The target is the quercetin 2,3-dioxygenase C-terminal cupin domain-containing protein from Flavobacterium.

Target sequence: MIHQTPAKIYKAHQRGLTESNRQRLYATFNFDNYQDKSRLPFGSLTVLNEETLAPNHSIARQPETNIVSLLIPLTGALKYSHSAEDDHTIVPGEIAVLPFNKTMITLTNPYEDVLINYLYITFSGNGQANESEIATVNFEERNTLHQFISQHNINGYMAIFDGRRETIYKLKDPANGLFLFVINGAFEVQGRLLEERDGLALWNTSEADMEALSENAIILVFEVPLIGFTS

Starting minibinder sequence: MILSENEIEELKFILKRRLKKYGVSDSDVDEFVEKVVRAMYFFLDPEDFIRMFLKEFGVPEEDIEEILKIIKEKFR

Predicted structure:
């Protein structure tokens, strides 16, 4: 018998779908009208959406109290603002950190003729109304997890791998959980196969071994407090 | 596909000279080039946002195509 860490696989094709002529949204966890008992938050990680916006369209988000939002563009540029004179444009390799409580955040596709794709991610706890920040990810060193955030009780990492390369993430606190999300390519993580846009939650572990199964595979990793988590 | 710091500065210098006639500030060129470099490290074709920024800078379409060619040649 193979001994494995406790885990839950979030297959990309099992995500909640909301679609219109202006927007497509895939929800890894419960979001808006998509509600499934098997898709509750993973500790402080409450929302993980892959979103697509039509040209020139805007949508609004207003996070609840004590929410920190991340915006990660995947295809194209994304504009965001929280006031009329505070427009920001982010591109792939940049991550917006939005620690705004109850502030309307507008997300805009700035193109006249192309779709954009990005991640919208939220964490509960320790959020305060502050200035937004833009973190960067530098992939010059491949096959290594690069930390892009260590604030707001969030530990977030990204990496790009050569095929068949592997690394081990050691949790800062074994009482925390680890959530992994495949942005590009495929991975094997603690013996589980993850394909593009799959997620994996791990808990009761001190480390996670990950191996890229394709060239230029990109993975997103969060270590999160598990207060309130039930599998 | 990774540019050295010197190659990034060379690209910035080239584009500052080419975009000066459209009134683009040196800091806007610096920011633009940094965004292009980061997107290329993410292994995404940045062509669409390059066109978008150049259009916002007021660059005419024929010069957009020439500038895009210059940028793409640096990343070959």
């Amino acid at each position: 018998m193979i001994h494995q860490t406790p885990a839950k696989i979030y297959k990309a094709h099992q995500r909640g779908l909301t679609e219109s002529n202006r927007q497509r949204l895939y929800a890894t966890f419960n979001f808006d009208n998509y509600q499934d008992k098997s898709r509750l938050p993973f500790g402080s990680l409450t929302v993980l959406n892959e979103e697509t916006l039509a040209p020139n369209h805007s949508i609004a988000r207003q996070p609840e109290t004590n929410i920190v939002s991340l915006l990660i563009p995947l295809t194209g540029a994304l504009k965001y603002s929280h006031s009329a004179e505070d427009d920001h444009t982010i591109v792939p390799g940049e991550i917006a950190v939005l620690p705004f409580n109850k502030t309307m955040i507008t997300l805009t596709n700035p193109y006249e003729d192309v779709l954009i794709n990005y991640l919208y991610i939220t964490f509960s706890g320790n959020g305060q109304a502050n200035e937004s920040e833009i973190a960067t990810v530098n992939f010059e060193e491949r096959n290594t997890l690069h930390q892009f955030i260590s604030q707001h009780n969030i530990n977030g990492y990204m990496a790009i791998f050569d095929g068949r390369r592997e690394t081990i993430y050691k949790l800062k606190d074994p009482a925390n959980g680890l959530f992994l999300f495949v942005i590009n390519g495929a991975f094997e993580v603690q013996g589980r196969l993850l394909e593009e846009r799959d997620g994996l939650a791990l808990w009761n572990t001190s480390e996670a071994d990950m191996e890229a199964l394709s060239e230029n595979a990109i993975i997103l990793v969060f270590e999160v407090p598990l207060i309130g988590f039930t599998s | 596909m990774i540019l050295s710091e010197n190659e990034i500065e060379e690209l910035k210098f080239i584009l500052k000279r080419r975009l000066k006639k459209y009134g683009v500030s040196d800091s806007d060129v610096d920011e633009f080039v940094e965004k292009v470099v980061r997107a290329m490290y993410f292994f995404l074709d940045p062509e669409d946002f390059i066109r978008m920024f150049l259009k916002e800078f007021g660059v005419p379409e024929e010069d957009i195509e020439e500038i895009l060619k210059i940028i793409k040649e640096k990343f070959r």

All structures and mutational effects described here are computed predictions, not measurements.

The first mutant, R38->Y, is predicted to hurt binding badly. In the starting design, R38 on binder helix 2 lies against target G93, E94 and T136 and forms a salt bridge with E94. Tyrosine cannot supply that positive charge, which may be why the mutant has no reliable placement on the target.

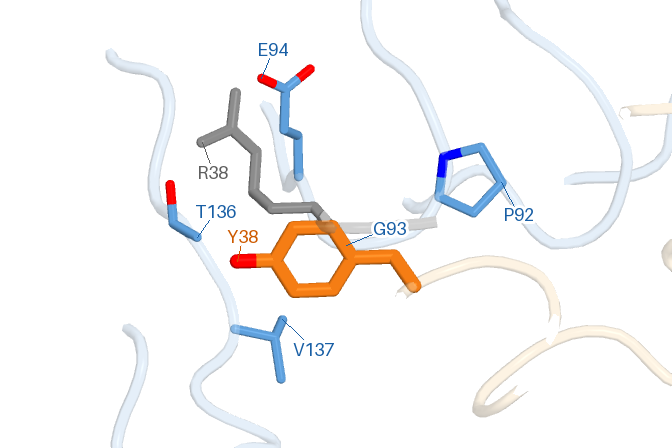
R38->Y near target E94 and T136, with the old side chain in gray, the new one in orange and target residues in blue. The close-ups each come from a single predicted structure, whose polar contacts are dashed; the text follows the consensus of the predictions, so the two can differ.

Modeling suggests that K35->E, versus the running best, greatly loosens binding. Binder K35, also on helix 2, hydrogen-bonds to the backbone of target T89, touches V91 and pairs with E94. The mutant's position is uncertain, but reversing the charge probably turns attraction to E94 into repulsion.

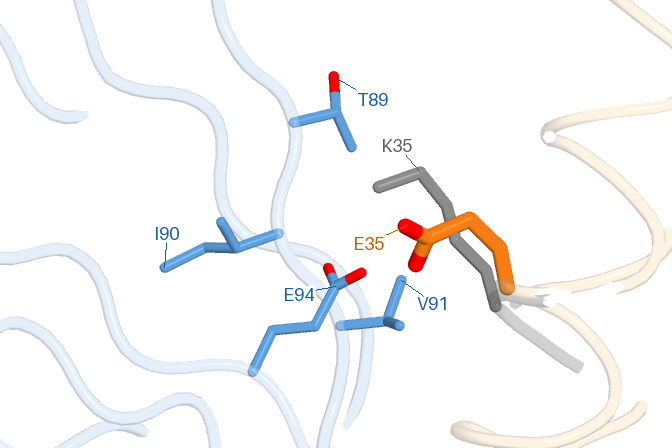
K35->E laid onto the earlier design's pose, beside target T89, V91 and E94.

When K35->E is combined with F42->T, predicted binding gets worse. Binder F42 nestles among target P92, F139, M158 and I218, a hydrophobic patch that a small, polar threonine should fill poorly. No dependable complex emerges, so contacts cannot explain why the drop is smaller than with K35->E alone.

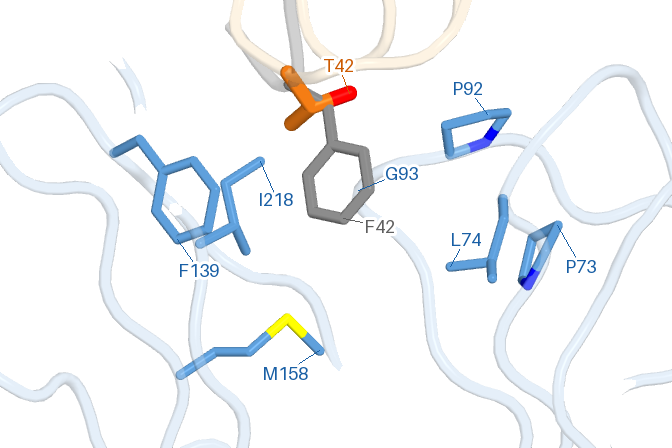
F42->T laid onto the earlier design's pose, among target P92, F139, M158 and I218.

Evaluated next, L44->I neither helps nor hurts computed binding. At this binder loop position, both isomers offer similar nonpolar contact to target P92. Binder F49 loses touch with target Y111 at no apparent cost, and the starting design remains the running best.

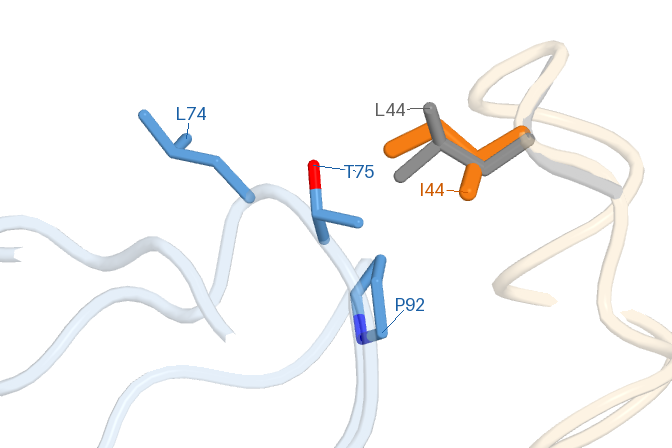
L44->I beside target L74, T75 and P92.

The modeled complex suggests that D48->L leaves binding essentially unchanged. D48 on binder helix 3 rests against target Y111. Leucine keeps that contact and also reaches target V114, while binder F49 again parts from Y111. The exchange brings no net benefit and is not kept.

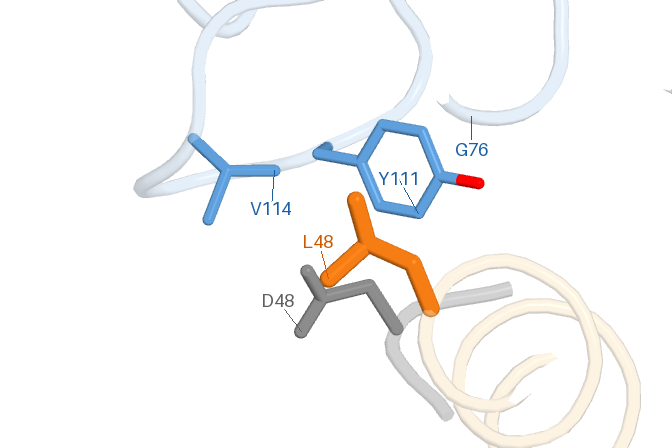
D48->L near target G76, Y111 and V114.

With I2->Y, predicted binding stays about where it was. I2, in the binder's N-terminal loop, has no consistent partner, whereas tyrosine hydrogen-bonds to the backbone of target F139 and meets E140. The new bond may only repay the cost of displacing water, and I2 stays.

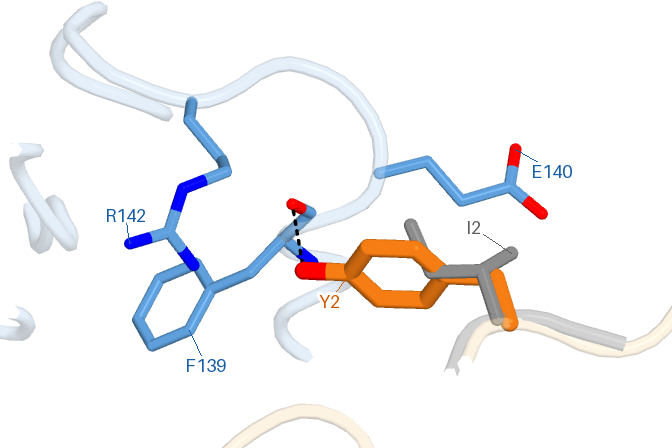
I2->Y near target F139, E140 and R142.

The pair F42->I and F53->S is predicted neither to help nor to hurt binding. Isoleucine holds on to target P92 and F139 but gives up M158 and I218. On helix 3, serine loses the contact of binder F53 with target T89, and binder F49 trades target Y111 for A77. A smaller hydrophobic residue at 42 seems tolerable in this combination, but neither mutation is retained.

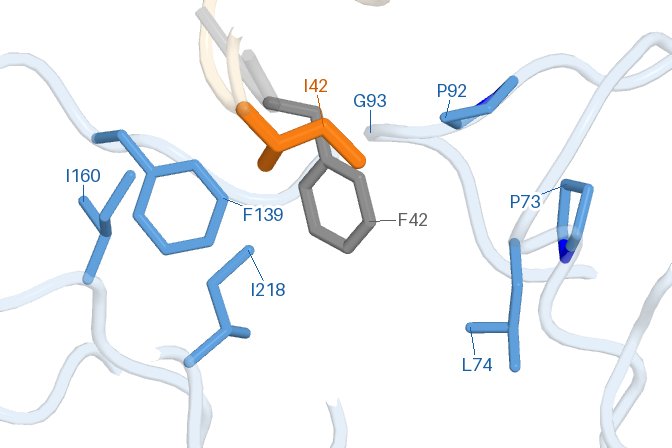
F42->I among target P92, F139 and I218.

Modeling indicates that F42->N together with L44->I loosens binding. Both original residues touch target P92, and the mutant cannot be placed with confidence. Because L44->I alone is neutral, the likelier cause is asparagine, whose polar amide is a poor match for the hydrophobic patch around target F139 and I218.

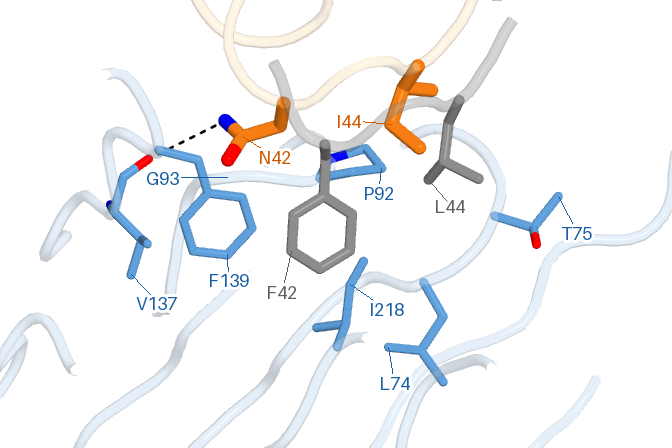
F42->N and L44->I near target L74, P92, F139 and I218.

In the case of L44->Q, predicted binding gets better. Glutamine preserves the contact with target P92 and adds a hydrogen bond to the backbone of target L74. Neither leucine nor isoleucine has a side chain able to make that bond, so it plausibly accounts for the gain. This mutant becomes the running best.

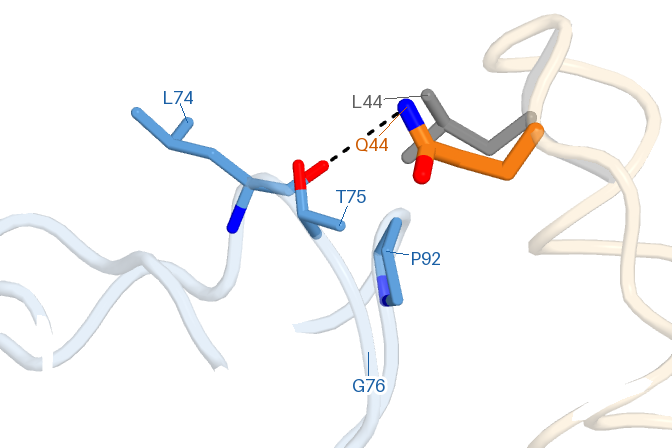
L44->Q beside target L74, T75, G76 and P92.

Evaluated on that background, F43->G helps predicted binding greatly. The binder loop gives up the ring's contacts with target I160 and N216, but helix 2 gains others: binder A39 meets target V91 and forms a backbone-to-backbone hydrogen bond with P92, while binder Y41 hydrogen-bonds to target E140. Binder F42 and F49 lose target M158 and Y111, respectively. Removing the bulky ring, or allowing the loop more conformations, may let the helix settle closer. G43 joins Q44 in the running best.

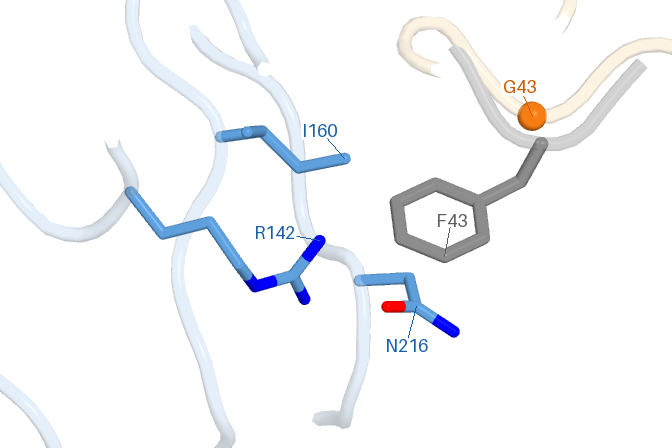
F43->G near target R142, I160 and N216.

The modeled complex suggests that A39->I with E56->Q tightens binding. Isoleucine presents a larger nonpolar side chain to target V91, although the backbone bond to P92 disappears. On helix 3, glutamine gives up the salt bridge and hydrogen bond that binder E56 makes with target K79 and T89.

Elsewhere, binder I2 gains target E140 and binder F42 gains target G93, while binder Y41 loses its hydrogen bond and binder F49 leaves target G76 and P92. Better burial of V91 could outweigh these losses, but neither mutation is tested alone. Both are carried forward.

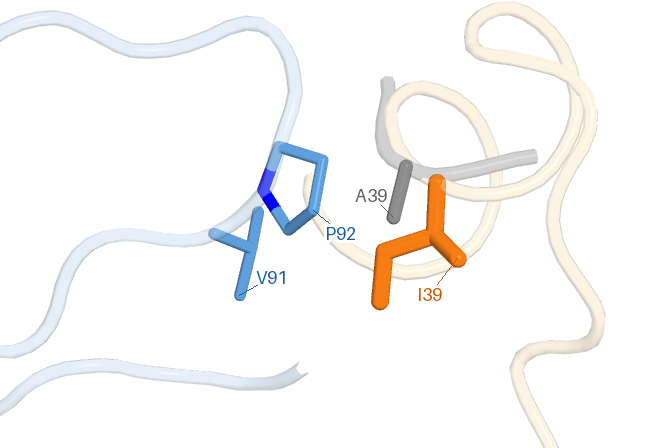
A39->I beside target V91 and P92.

With I71->V, computed binding stays roughly level. Neither side chain at this position on binder helix 4 engages the target consistently, so trimming it presumably goes unnoticed at the interface. The running best keeps I71.

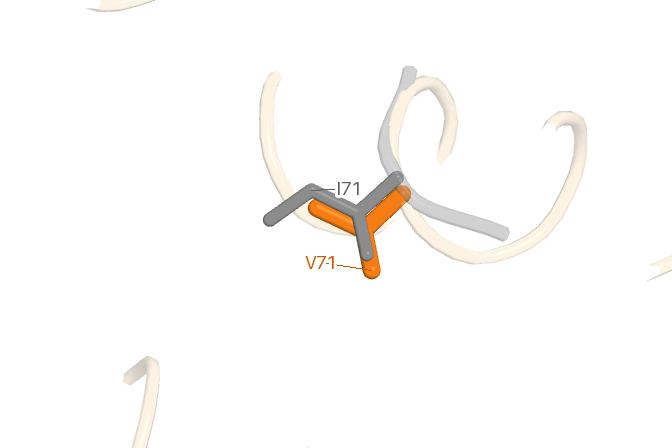
I71->V, with no target residue close enough to be drawn.

The mutation Y41->Q is predicted neither to help nor to hurt binding. Binder Y41 leans on target F139 and E140, whereas glutamine only grazes these, N138 and I160. Binder I2 also loses target E140. The ring appears dispensable, but the mutant offers no advantage and is set aside.

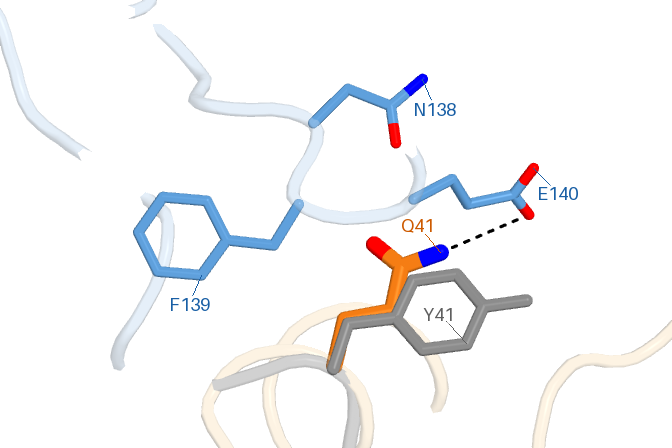
Y41->Q near target N138, F139 and E140.

Modeling suggests that K16->R combined with Y41->Q does not appreciably change binding. Position 16 on binder helix 1 has no lasting target contact with either basic residue. Q41 again skims the surface, and binder F42 loses target G93 without evident penalty. Neither mutation is adopted.

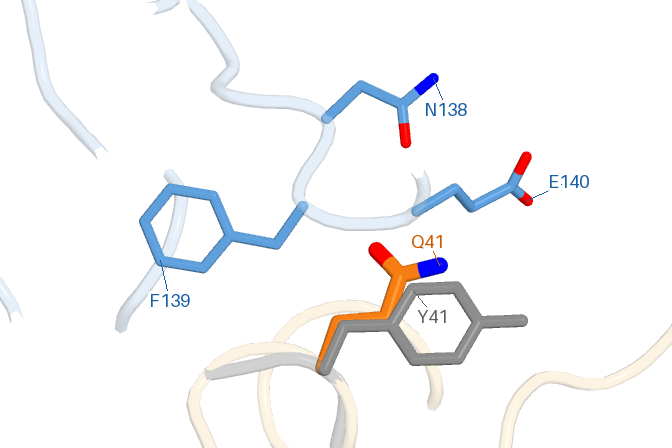
Y41->Q in the double mutant, beside target N138, F139 and E140.

When it comes to F49->Q, predicted binding gets much worse. F49 on binder helix 3 covers target A77 and V91. Glutamine keeps V91 and hydrogen-bonds to target Y111, but A77 is lost, as is the contact of binder F42 with target G93. The new bond apparently cannot replace the nonpolar surface buried by the ring, so F49 stays.

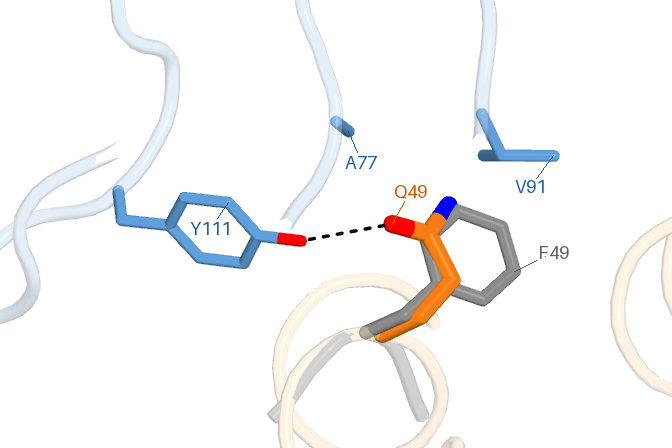
F49->Q among target A77, V91 and Y111.

Evaluated together, F42->L and M52->V hurt predicted binding. Leucine retains target P92 and F139 but loses G93 and I218, while valine on helix 3 still touches target P110 and Y111, as methionine does. Poorer filling at 42 is a possible cause, yet isoleucine also loses I218 in an earlier, neutral pair, so the shorter side chain at 52 may contribute. The running best is unchanged.

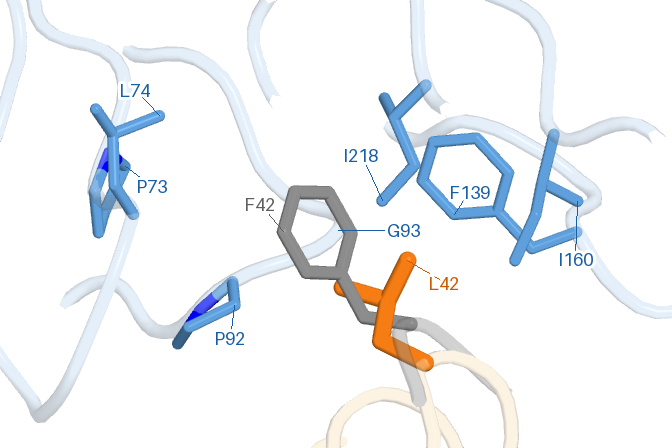
F42->L among target P92, G93, F139 and I218.

The modeled complex suggests that I2->F makes little difference to binding. Phenylalanine meets target E140 just as isoleucine now does, and binder Y41 slips away from target F139. As with tyrosine, an aromatic ring here brings no evident benefit and is not kept.

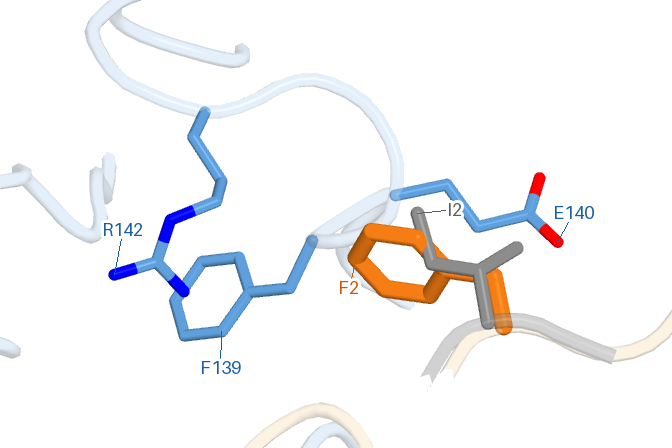
I2->F near target F139, E140 and R142.

The best design overall carries A39->I, F43->G, L44->Q and E56->Q. Its interface is modeled with confidence, and it is predicted to bind far better than the starting design.

Final sequence: MILSENEIEELKFILKRRLKKYGVSDSDVDEFVEKVVRIMYFGQDPEDFIRMFLKQFGVPEEDIEEILKIIKEKFR

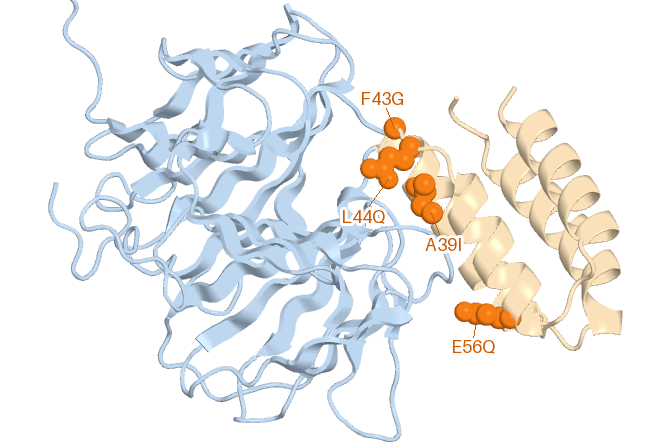
The whole final complex, with the target in pale blue, the binder in pale orange and the side chains that differ from the start as orange spheres.

For this target, the predictions favor positive side chains at binder positions 35 and 38 facing target E94, next to hydrophobic coverage of the target loop containing V91 and P92. Binder F49 covers target A77 and V91, binder F42 fits against target P92, F139 and I218, and binder M52 lies on target P110 and Y111. In the binder loop, they favor glycine over a bulky ring at 43, and at 44 a glutamine that can reach the backbone of target L74. Binder I39 and Q56 are favored as a pair.

The predictions argue against a negative charge at binder position 35, tyrosine in place of the charge at 38, polar replacements at 49 and probably 42, and the combination of L42 with V52. The substitutions tried at binder positions 2, 16, 41, 48 and 71 make little predicted difference, even where they add contacts.